A binder for this site on a bacterial M50 family metallopeptidase had to solve two chemical problems at once: covering a helical surface of hydrophobic side chains fringed with charges, and satisfying the backbone hydrogen-bonding groups along a neighbouring strand. All structures and binding outcomes here were computed by a model, and none was measured.

The target sequence was: MIILDSDEYRAWHEVGHATVCYHLGGELDCIEFLESDTQGFAVVRGCYVTPEMEKSVACGGFAAELLLLQAGLIDGVNLNDPNAVSEVSARVFSNCWQDHQAFIGRVVTEDNDFSKEEKEAFMNYAIEYVAPILKTYYEKMRMVVKELLVARTINGTRVRELLGIGVNR

The starting minibinder, 66 residues long, was: MSDDEGLAISNKQIKKYLRESYPEADKRMKAQKKLVLKLQKEYLPEEVEKGRKIYLSPEPSDEEVN

Predicted complex (target, then binder):
């Protein structure tokens, strides 16, 4: 069970991006945890993909969070309580506004928001095209998450190795 | 796992929940935008200036949910 908005939860989100990236033939520099004076956060640095890959990679974090929720892996979420699931769904969606922005391909500021049509496109793409990719990597993603949690950083070469992609060099 | 196999919440159900969540998600998202933009400028200014793609996932705070 994974605690919502924990370091482990955030690692799954970022590893979702990284997994799609490498699956499609992209590269990245690293995944790491950073801390501000007021808050910790996780980041994927140096994601290098073609334009054709961008929409899929952008959905990687959102698809990972949705899979955790849909699989009942988020601690303290009563899946039989529609209000609880709706509240977590709102949190999952809002956690992903940068991903949504990357998917749409336009800069979204405080003064402009995503349309209903843009939200539908992001949601449908993540669920229909990206989540199936992540399902095939679930156990390998677990290994990446465990290593990232311990080391607080993981370089892209190691991520690729743990995912079993391109190890034949 | 394929389609909905092995999922406690089906794809159809999660889409329904996500659609129902749009108004609350928009509210939360405004707070998240402020936080993420602040963190990018403070801790990742070089990456932002160079236009590199960054996937940032900060922890939300209780104050950013209103």
């Amino acid at each position: 069970m994974i605690i919502l908005d924990s370091d482990e939860y955030r690692a799954w989100h970022e590893v979702g991006h990284a997994t799609v990236c490498y699956h499609l033939g992209g590269e990245l520099d690293c995944i790491e945890f950073l801390e501000s004076d007021t808050q910790g956060f996780a980041v994927v640095r140096g994601c290098y993909v073609t334009p054709e890959m961008e929409k899929s990679v952008a959905c990687g974090g959102f698809a990972a969070e949705l899979l955790l929720l849909q699989a009942g892996l988020i601690d303290g979420v009563n899946l039989n309580d529609p209000n609880a699931v709706s509240e977590v769904s709102a949190r999952v969606f809002s956690n992903c506004w940068q991903d949504h922005q990357a998917f749409i391909g336009r800069v979204v500021t405080e003064d402009n928001d995503f349309s209903k049509e843009e939200k539908e496109a992001f949601m449908n793409y993540a669920i229909e095209y990206v989540a199936p990719i992540l399902k095939t990597y679930y156990e390998k993603m677990r290994m990446v998450v465990k290593e990232l949690l311990v080391a607080r950083t993981i370089n892209g070469t190691r991520v690729r190795e743990l995912l079993g992609i391109g190890v034949n060099r | 796992m394929s389609d909905d196999e092995g999922l406690a919440i089906s794809n159809k159900q999660i889409k329904k929940y996500l659609r129902e969540s749009y108004p609350e998600a928009d509210k939360r998202m405004k707070a998240q935008k402020k936080l993420v933009l602040k963190l990018q400028k403070e801790y990742l200014p070089e990456e932002v200036e160079k236009g590199r793609k960054i996937y940032l996932s900060p922890e939300p705070s209780d104050e950013e949910v209103n």

The binder laid its long first helix across the target's helices, with Leu18, Ala25 and Met29 facing the patch around target Phe93 and Trp97. Farther along, binder Tyr55 and Ser57, in a short strand, paired with the backbone of target Val44 and Ala42. Each trial was made from, and compared with, the best design so far, called the baseline.

The first trial, S57N/P58W, left predicted affinity about the same. Binder Ser57 had lain against target Arg10 and His13 and hydrogen-bonded through its backbone to Glu14 and Ala42, while the backbone of binder Pro58, in the following loop, bonded to target Arg10. Neither replacement held a lasting contact, and the contacts did not explain why this cost so little.

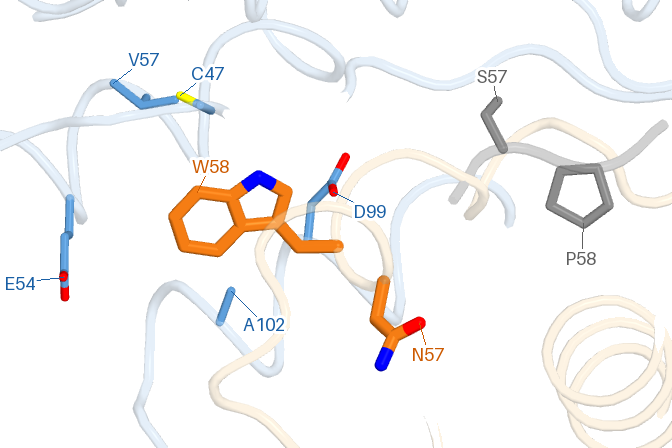
S57N/P58W near target Cys47, Glu54 and Val57, with the old binder laid onto the new pose, old side chains in gray, new ones in orange and target residues in blue. Only one of the repeated predictions is pictured each time, with dashes for its possible hydrogen bonds; the description keeps to bonds found in a majority of the models.

A25G/L35F, both in the long helix, also ranked level with the baseline. Without its methyl group, binder position 25 only grazed target Ala90 and Phe93, while phenylalanine at 35 rested on target Gln39 as leucine had.

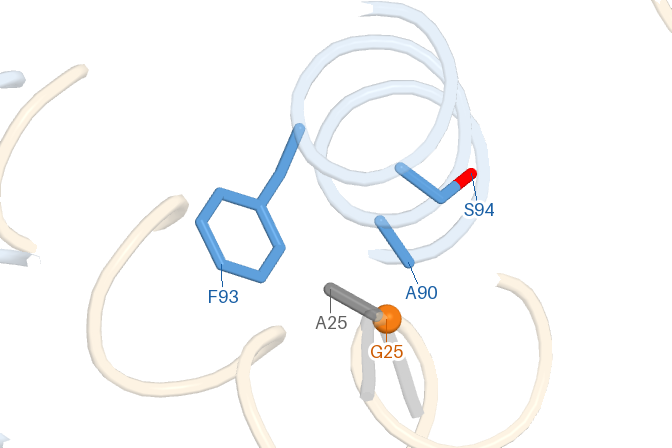
A25G beside target Ala90, Phe93 and Ser94.

L18A/E47Y brought neither a predicted gain nor a loss. Binder Leu18 had filled a hollow formed by target Phe62, Leu66, Ser89, Phe93 and Met123, of which alanine reached only Met123. In the binder's second helix, Tyr47 gave up the salt bridge to target Arg45. New contacts from binder Tyr17, Ser21 and Tyr22 may have compensated.

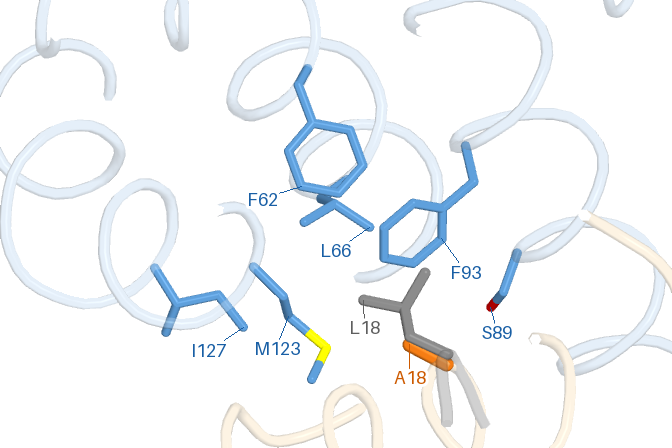
L18A among target Phe62, Leu66, Phe93 and Met123.

With Q32I/R52Y, predicted affinity again held steady. Position 32 in the binder's long helix traded a hydrogen bond to target Asn95 for packing against Ser94 and Trp97, plausibly an even exchange. The binder's loop residue Arg52 had brushed target Tyr48, and tyrosine there found no regular partner.

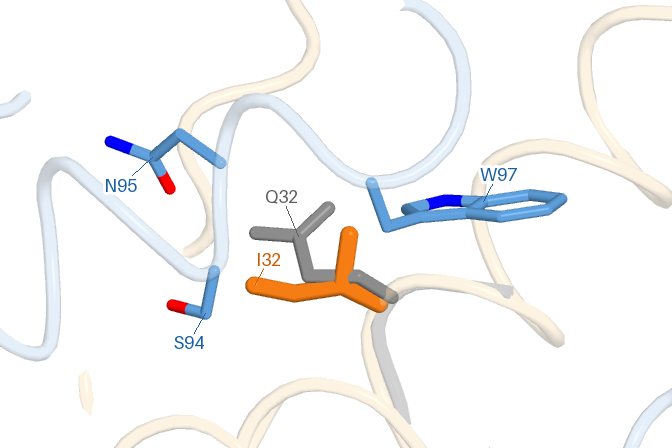
Q32I next to target Ser94, Asn95 and Trp97.

Y17F/M29F ranked about the same as the baseline. The ring at binder position 17 lay on target Pro82, Val85 and Ser86 with or without its hydroxyl. Binder Phe29 kept methionine's contacts with target Ser94, Trp97 and Phe114 and added Phe93, but nearby binder Lys33 lost its polar links to target Asn112 and Asp113.

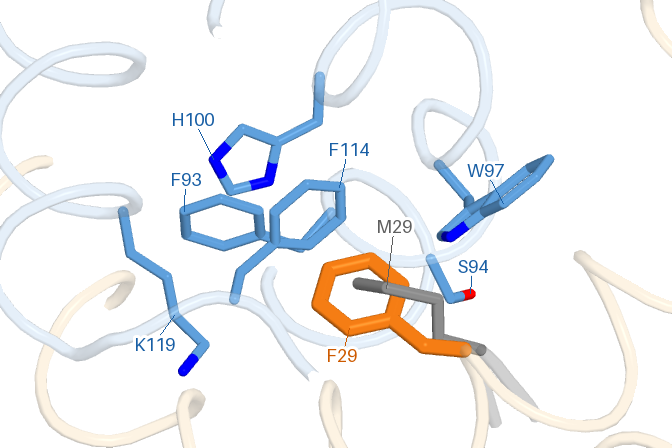
M29F with target Phe93, Ser94, Trp97 and Phe114.

S21W/I54W made no appreciable difference to the prediction. Binder Ser21 had sat against target Ser89 and Ala90, whereas tryptophan spread over Ser86, Glu87 and Ala90 and hydrogen-bonded to Ser86. In the binder's strand, Trp54 replaced isoleucine's glancing contacts with a backbone hydrogen bond to target Gln98, an interaction that needs no indole ring.

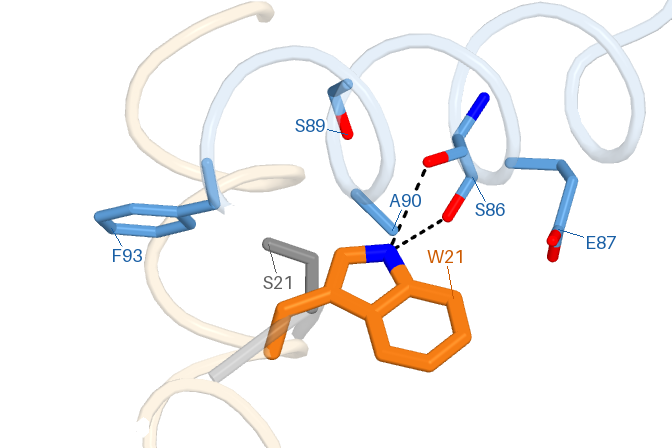
S21W alongside target Ser86, Glu87, Ser89 and Ala90.

E59D/P60N, in the binder's final loop, was likewise neutral in the ranking. Asp59 kept the backbone bonds to target Gln39 and Gly40, met target Arg10 and no longer crowded the like charge of target Asp7. Binder Asn60 took over proline's contact with target Asp5. The starting design remained the baseline.

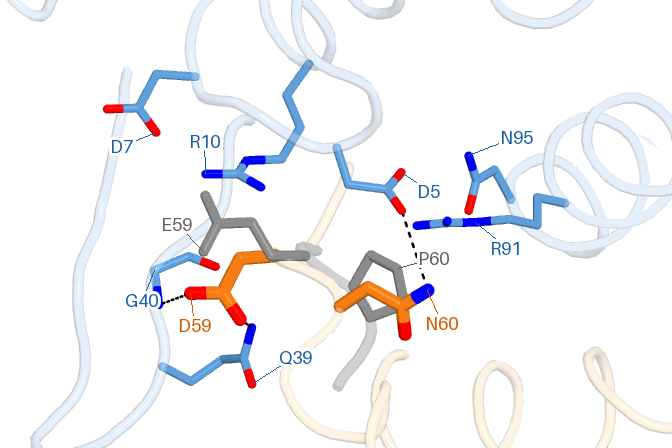
E59D/P60N near target Asp5, Asp7, Arg10, Gln39 and Gly40.

R52V/E64M produced a large predicted gain and became the baseline. Where arginine had only skimmed target Tyr48, binder Val52 settled against both Gly46 and Tyr48, and the adjacent binder Lys53 gained a backbone hydrogen bond to target Gly46. Binder Leu37 and Leu44 also picked up target Trp97 and Arg45, respectively. A compact, branched side chain may have seated this loop in a way that arginine and tyrosine could not. However, Met64 in the binder's tail made faint contact with target Asn95, where glutamate had held none, and the two swaps were never separated.

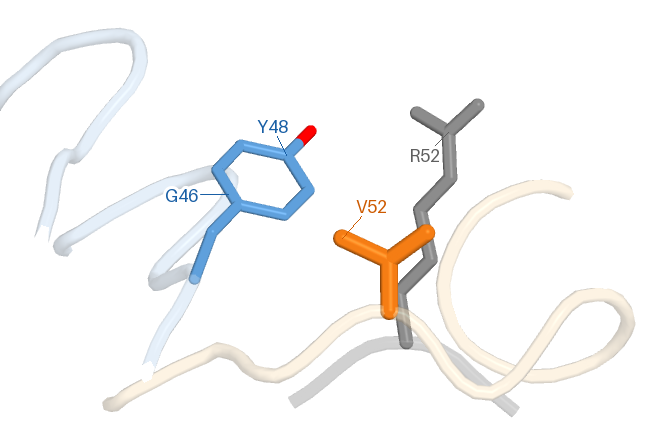
R52V beside target Gly46 and Tyr48.

N11V/Y43N ranked worse than this new baseline. At the start of the binder's long helix, valine preserved the packing on target Ile127 but could not make asparagine's hydrogen bond to target Gln70. At the other end, binder Asn43 still touched target Ser36 and Phe41 but lacked tyrosine's hydrogen bond to Ser36. Either missing bond could have mattered.

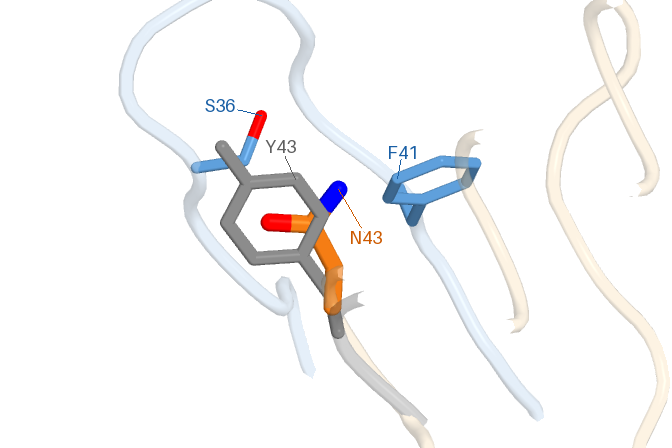
Y43N near target Ser36 and Phe41, with the old binder laid onto the new pose.

E47D/S61T left predicted affinity essentially unchanged and was not kept. The shorter acid at binder position 47 still formed the salt bridge with target Arg45, and loop position 61 had no persistent contact as either serine or threonine.

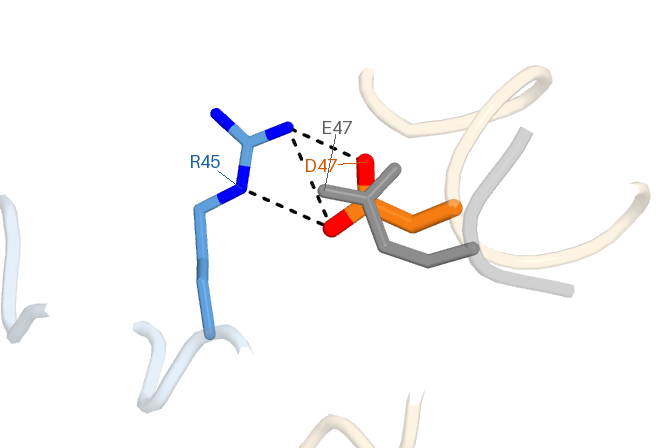
E47D with target Arg45.

L7A/N11V was expected to reduce affinity. In the binder's opening loop, Leu7 had covered target Gln70 and Ala71, whereas alanine scarcely reached the surface. Binder Val11 again lacked the hydrogen bond to target Gln70, and binder Ile9 came off target Val85. The repeated loss cast suspicion on N11V, although it had a companion each time.

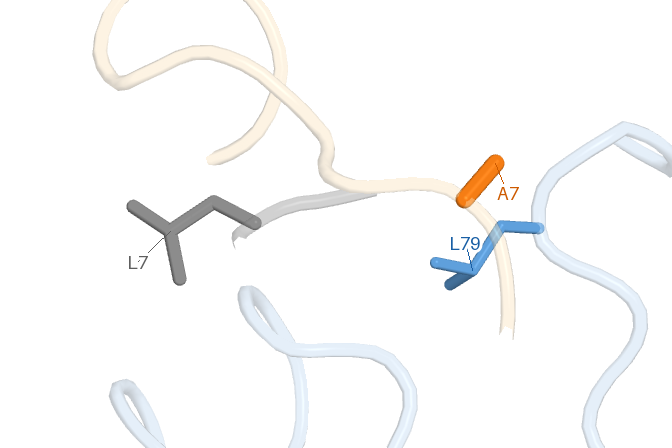
L7A near target Leu79, with the old binder superimposed on the new pose.

Predicted affinity increased with E47D/P58A, and both swaps were carried forward. Binder Asp47 retained the bridge to target Arg45, and Ala58, like proline, made only light contact around target Arg10, Gln39 and Phe41. Elsewhere, binder Ser57 gained packing on target His13, and binder Tyr43 bonded to the backbone of target Asp37. Since E47D had been neutral alongside S61T, P58A seemed the likelier contributor, perhaps by letting the end of the strand relax. It was not tested alone, though, and tryptophan there had brought no gain alongside S57N.

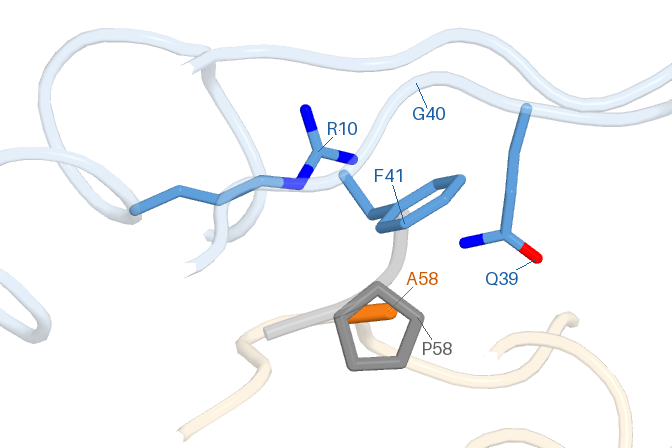
P58A among target Arg10, Gln39, Gly40 and Phe41.

R19M/A25G ranked far worse. The variant could not be placed reliably on the target, so its contacts were unknown. In the baseline, binder Arg19 lay along target Glu120 and Met123 and formed a salt bridge with Glu120, which methionine could not supply. Binder Ala25 rested on target Ala90 and Phe93. The earlier tolerance of A25G suggested that the lost charge mattered, although glycine may also have loosened the helix.

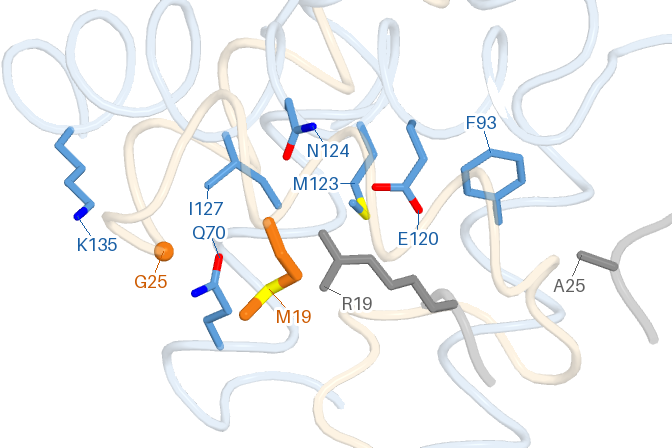
R19M/A25G laid onto the earlier design's pose, near target Phe93, Glu120 and Met123.

A8T/K53H gave a predicted loss. Both binder loop positions kept their backbone bonds, Thr8 to target Gln70 and His53 to target Gly46 and Cys47, and threonine added contact with target Leu79. Binder Ile54 lost its backbone bond to target Gln98, but otherwise the contacts offered little explanation.

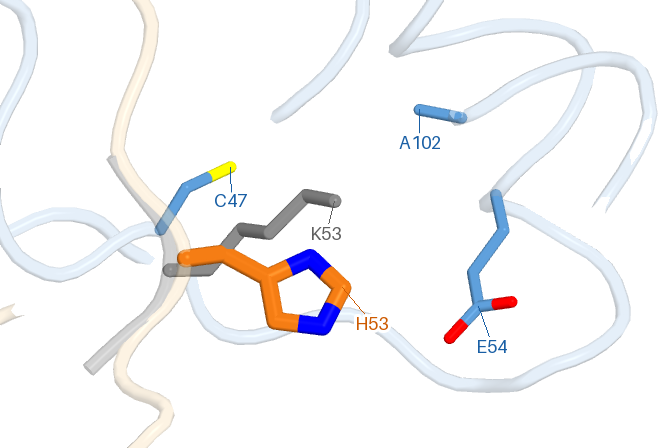
K53H near target Cys47, Glu54 and Ala102.

With M29I/I54L, predicted affinity decreased sharply. The binder shifted, and its Ile29 kept target Ser94, Trp97 and Phe114 but missed Phe93. Binder Leu54 lost the backbone bond to target Gln98 and merely brushed Ser36. Aromatic residues had been tolerated at both positions in the starting design, so side-chain shape may have been the difficulty, though neither swap could be blamed individually.

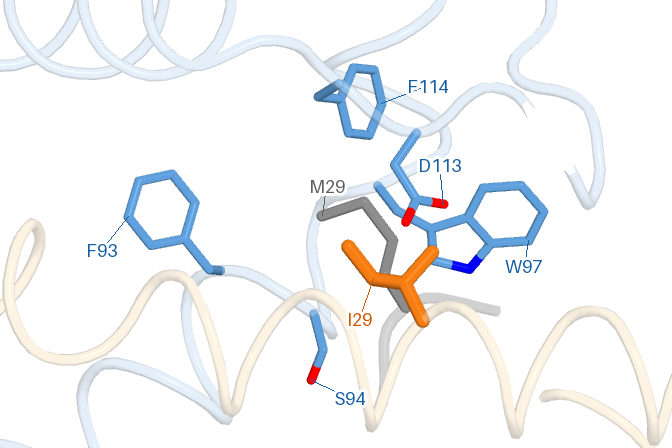
M29I with target Phe93, Ser94, Trp97 and Phe114.

N11T/S61T led to a large predicted loss. Binder Thr11 lost the hydrogen bond to target Gln70 and was left at the fringe of both Gln70 and Ile127, while binder Thr61 stayed unengaged. The pose moved, drawing binder Met29 away from target Phe93 and Ser94. Because S61T had appeared harmless before, position 11 was the likelier cause: both β-branched replacements tried there had failed to reproduce asparagine's bond.

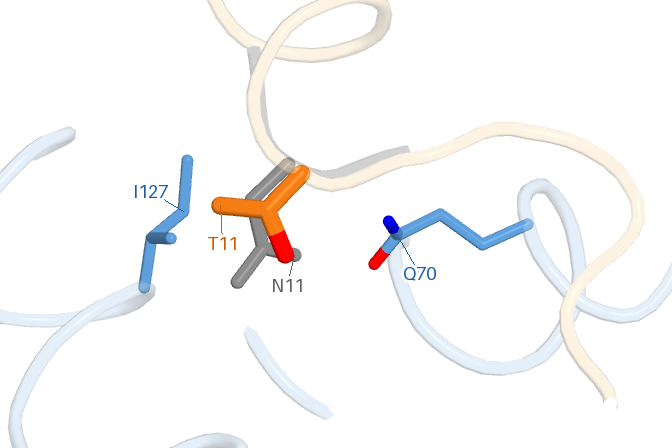
N11T beside target Gln70 and Ile127.

The best design overall carried E47D/R52V/P58A/E64M and ranked far better than the start, with a confidently predicted interface. Its sequence was: MSDDEGLAISNKQIKKYLRESYPEADKRMKAQKKLVLKLQKEYLPEDVEKGVKIYLSAEPSDEMVN

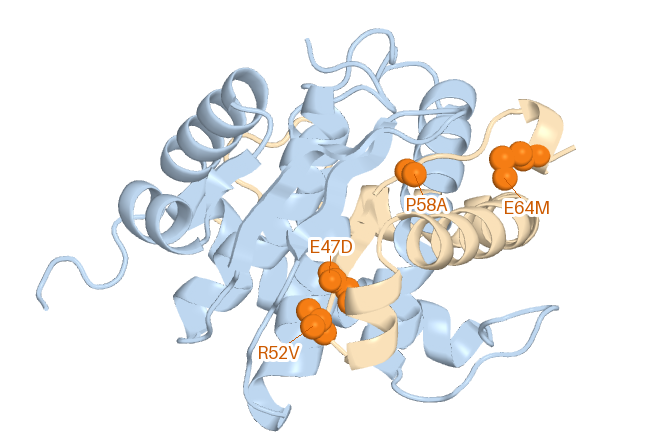
The final complex, with the target in pale blue, the binder in pale orange and the side chains of E47D/R52V/P58A/E64M as orange spheres.

Taken together, and allowing that swaps always came in pairs, the predictions favored a hydrophobic helix face held in register by polar anchors. On the binder, that meant Asn11 bonding to target Gln70 with binder Leu7 packed nearby, Arg19 pairing with target Glu120, methionine or phenylalanine at 29 against target Phe93 and Trp97, and Tyr43 over target Ser36 and Phe41. Along the target's strand, they favored compact binder residues, Val52 and Ala58, flanking the backbone pairing made by Lys53, Tyr55 and Ser57. Either acid at binder position 47 reached target Arg45, while extra aromatic bulk brought no predicted benefit. The changes to avoid were valine or threonine at binder position 11 and the pairs R19M/A25G, M29I/I54L and A8T/K53H.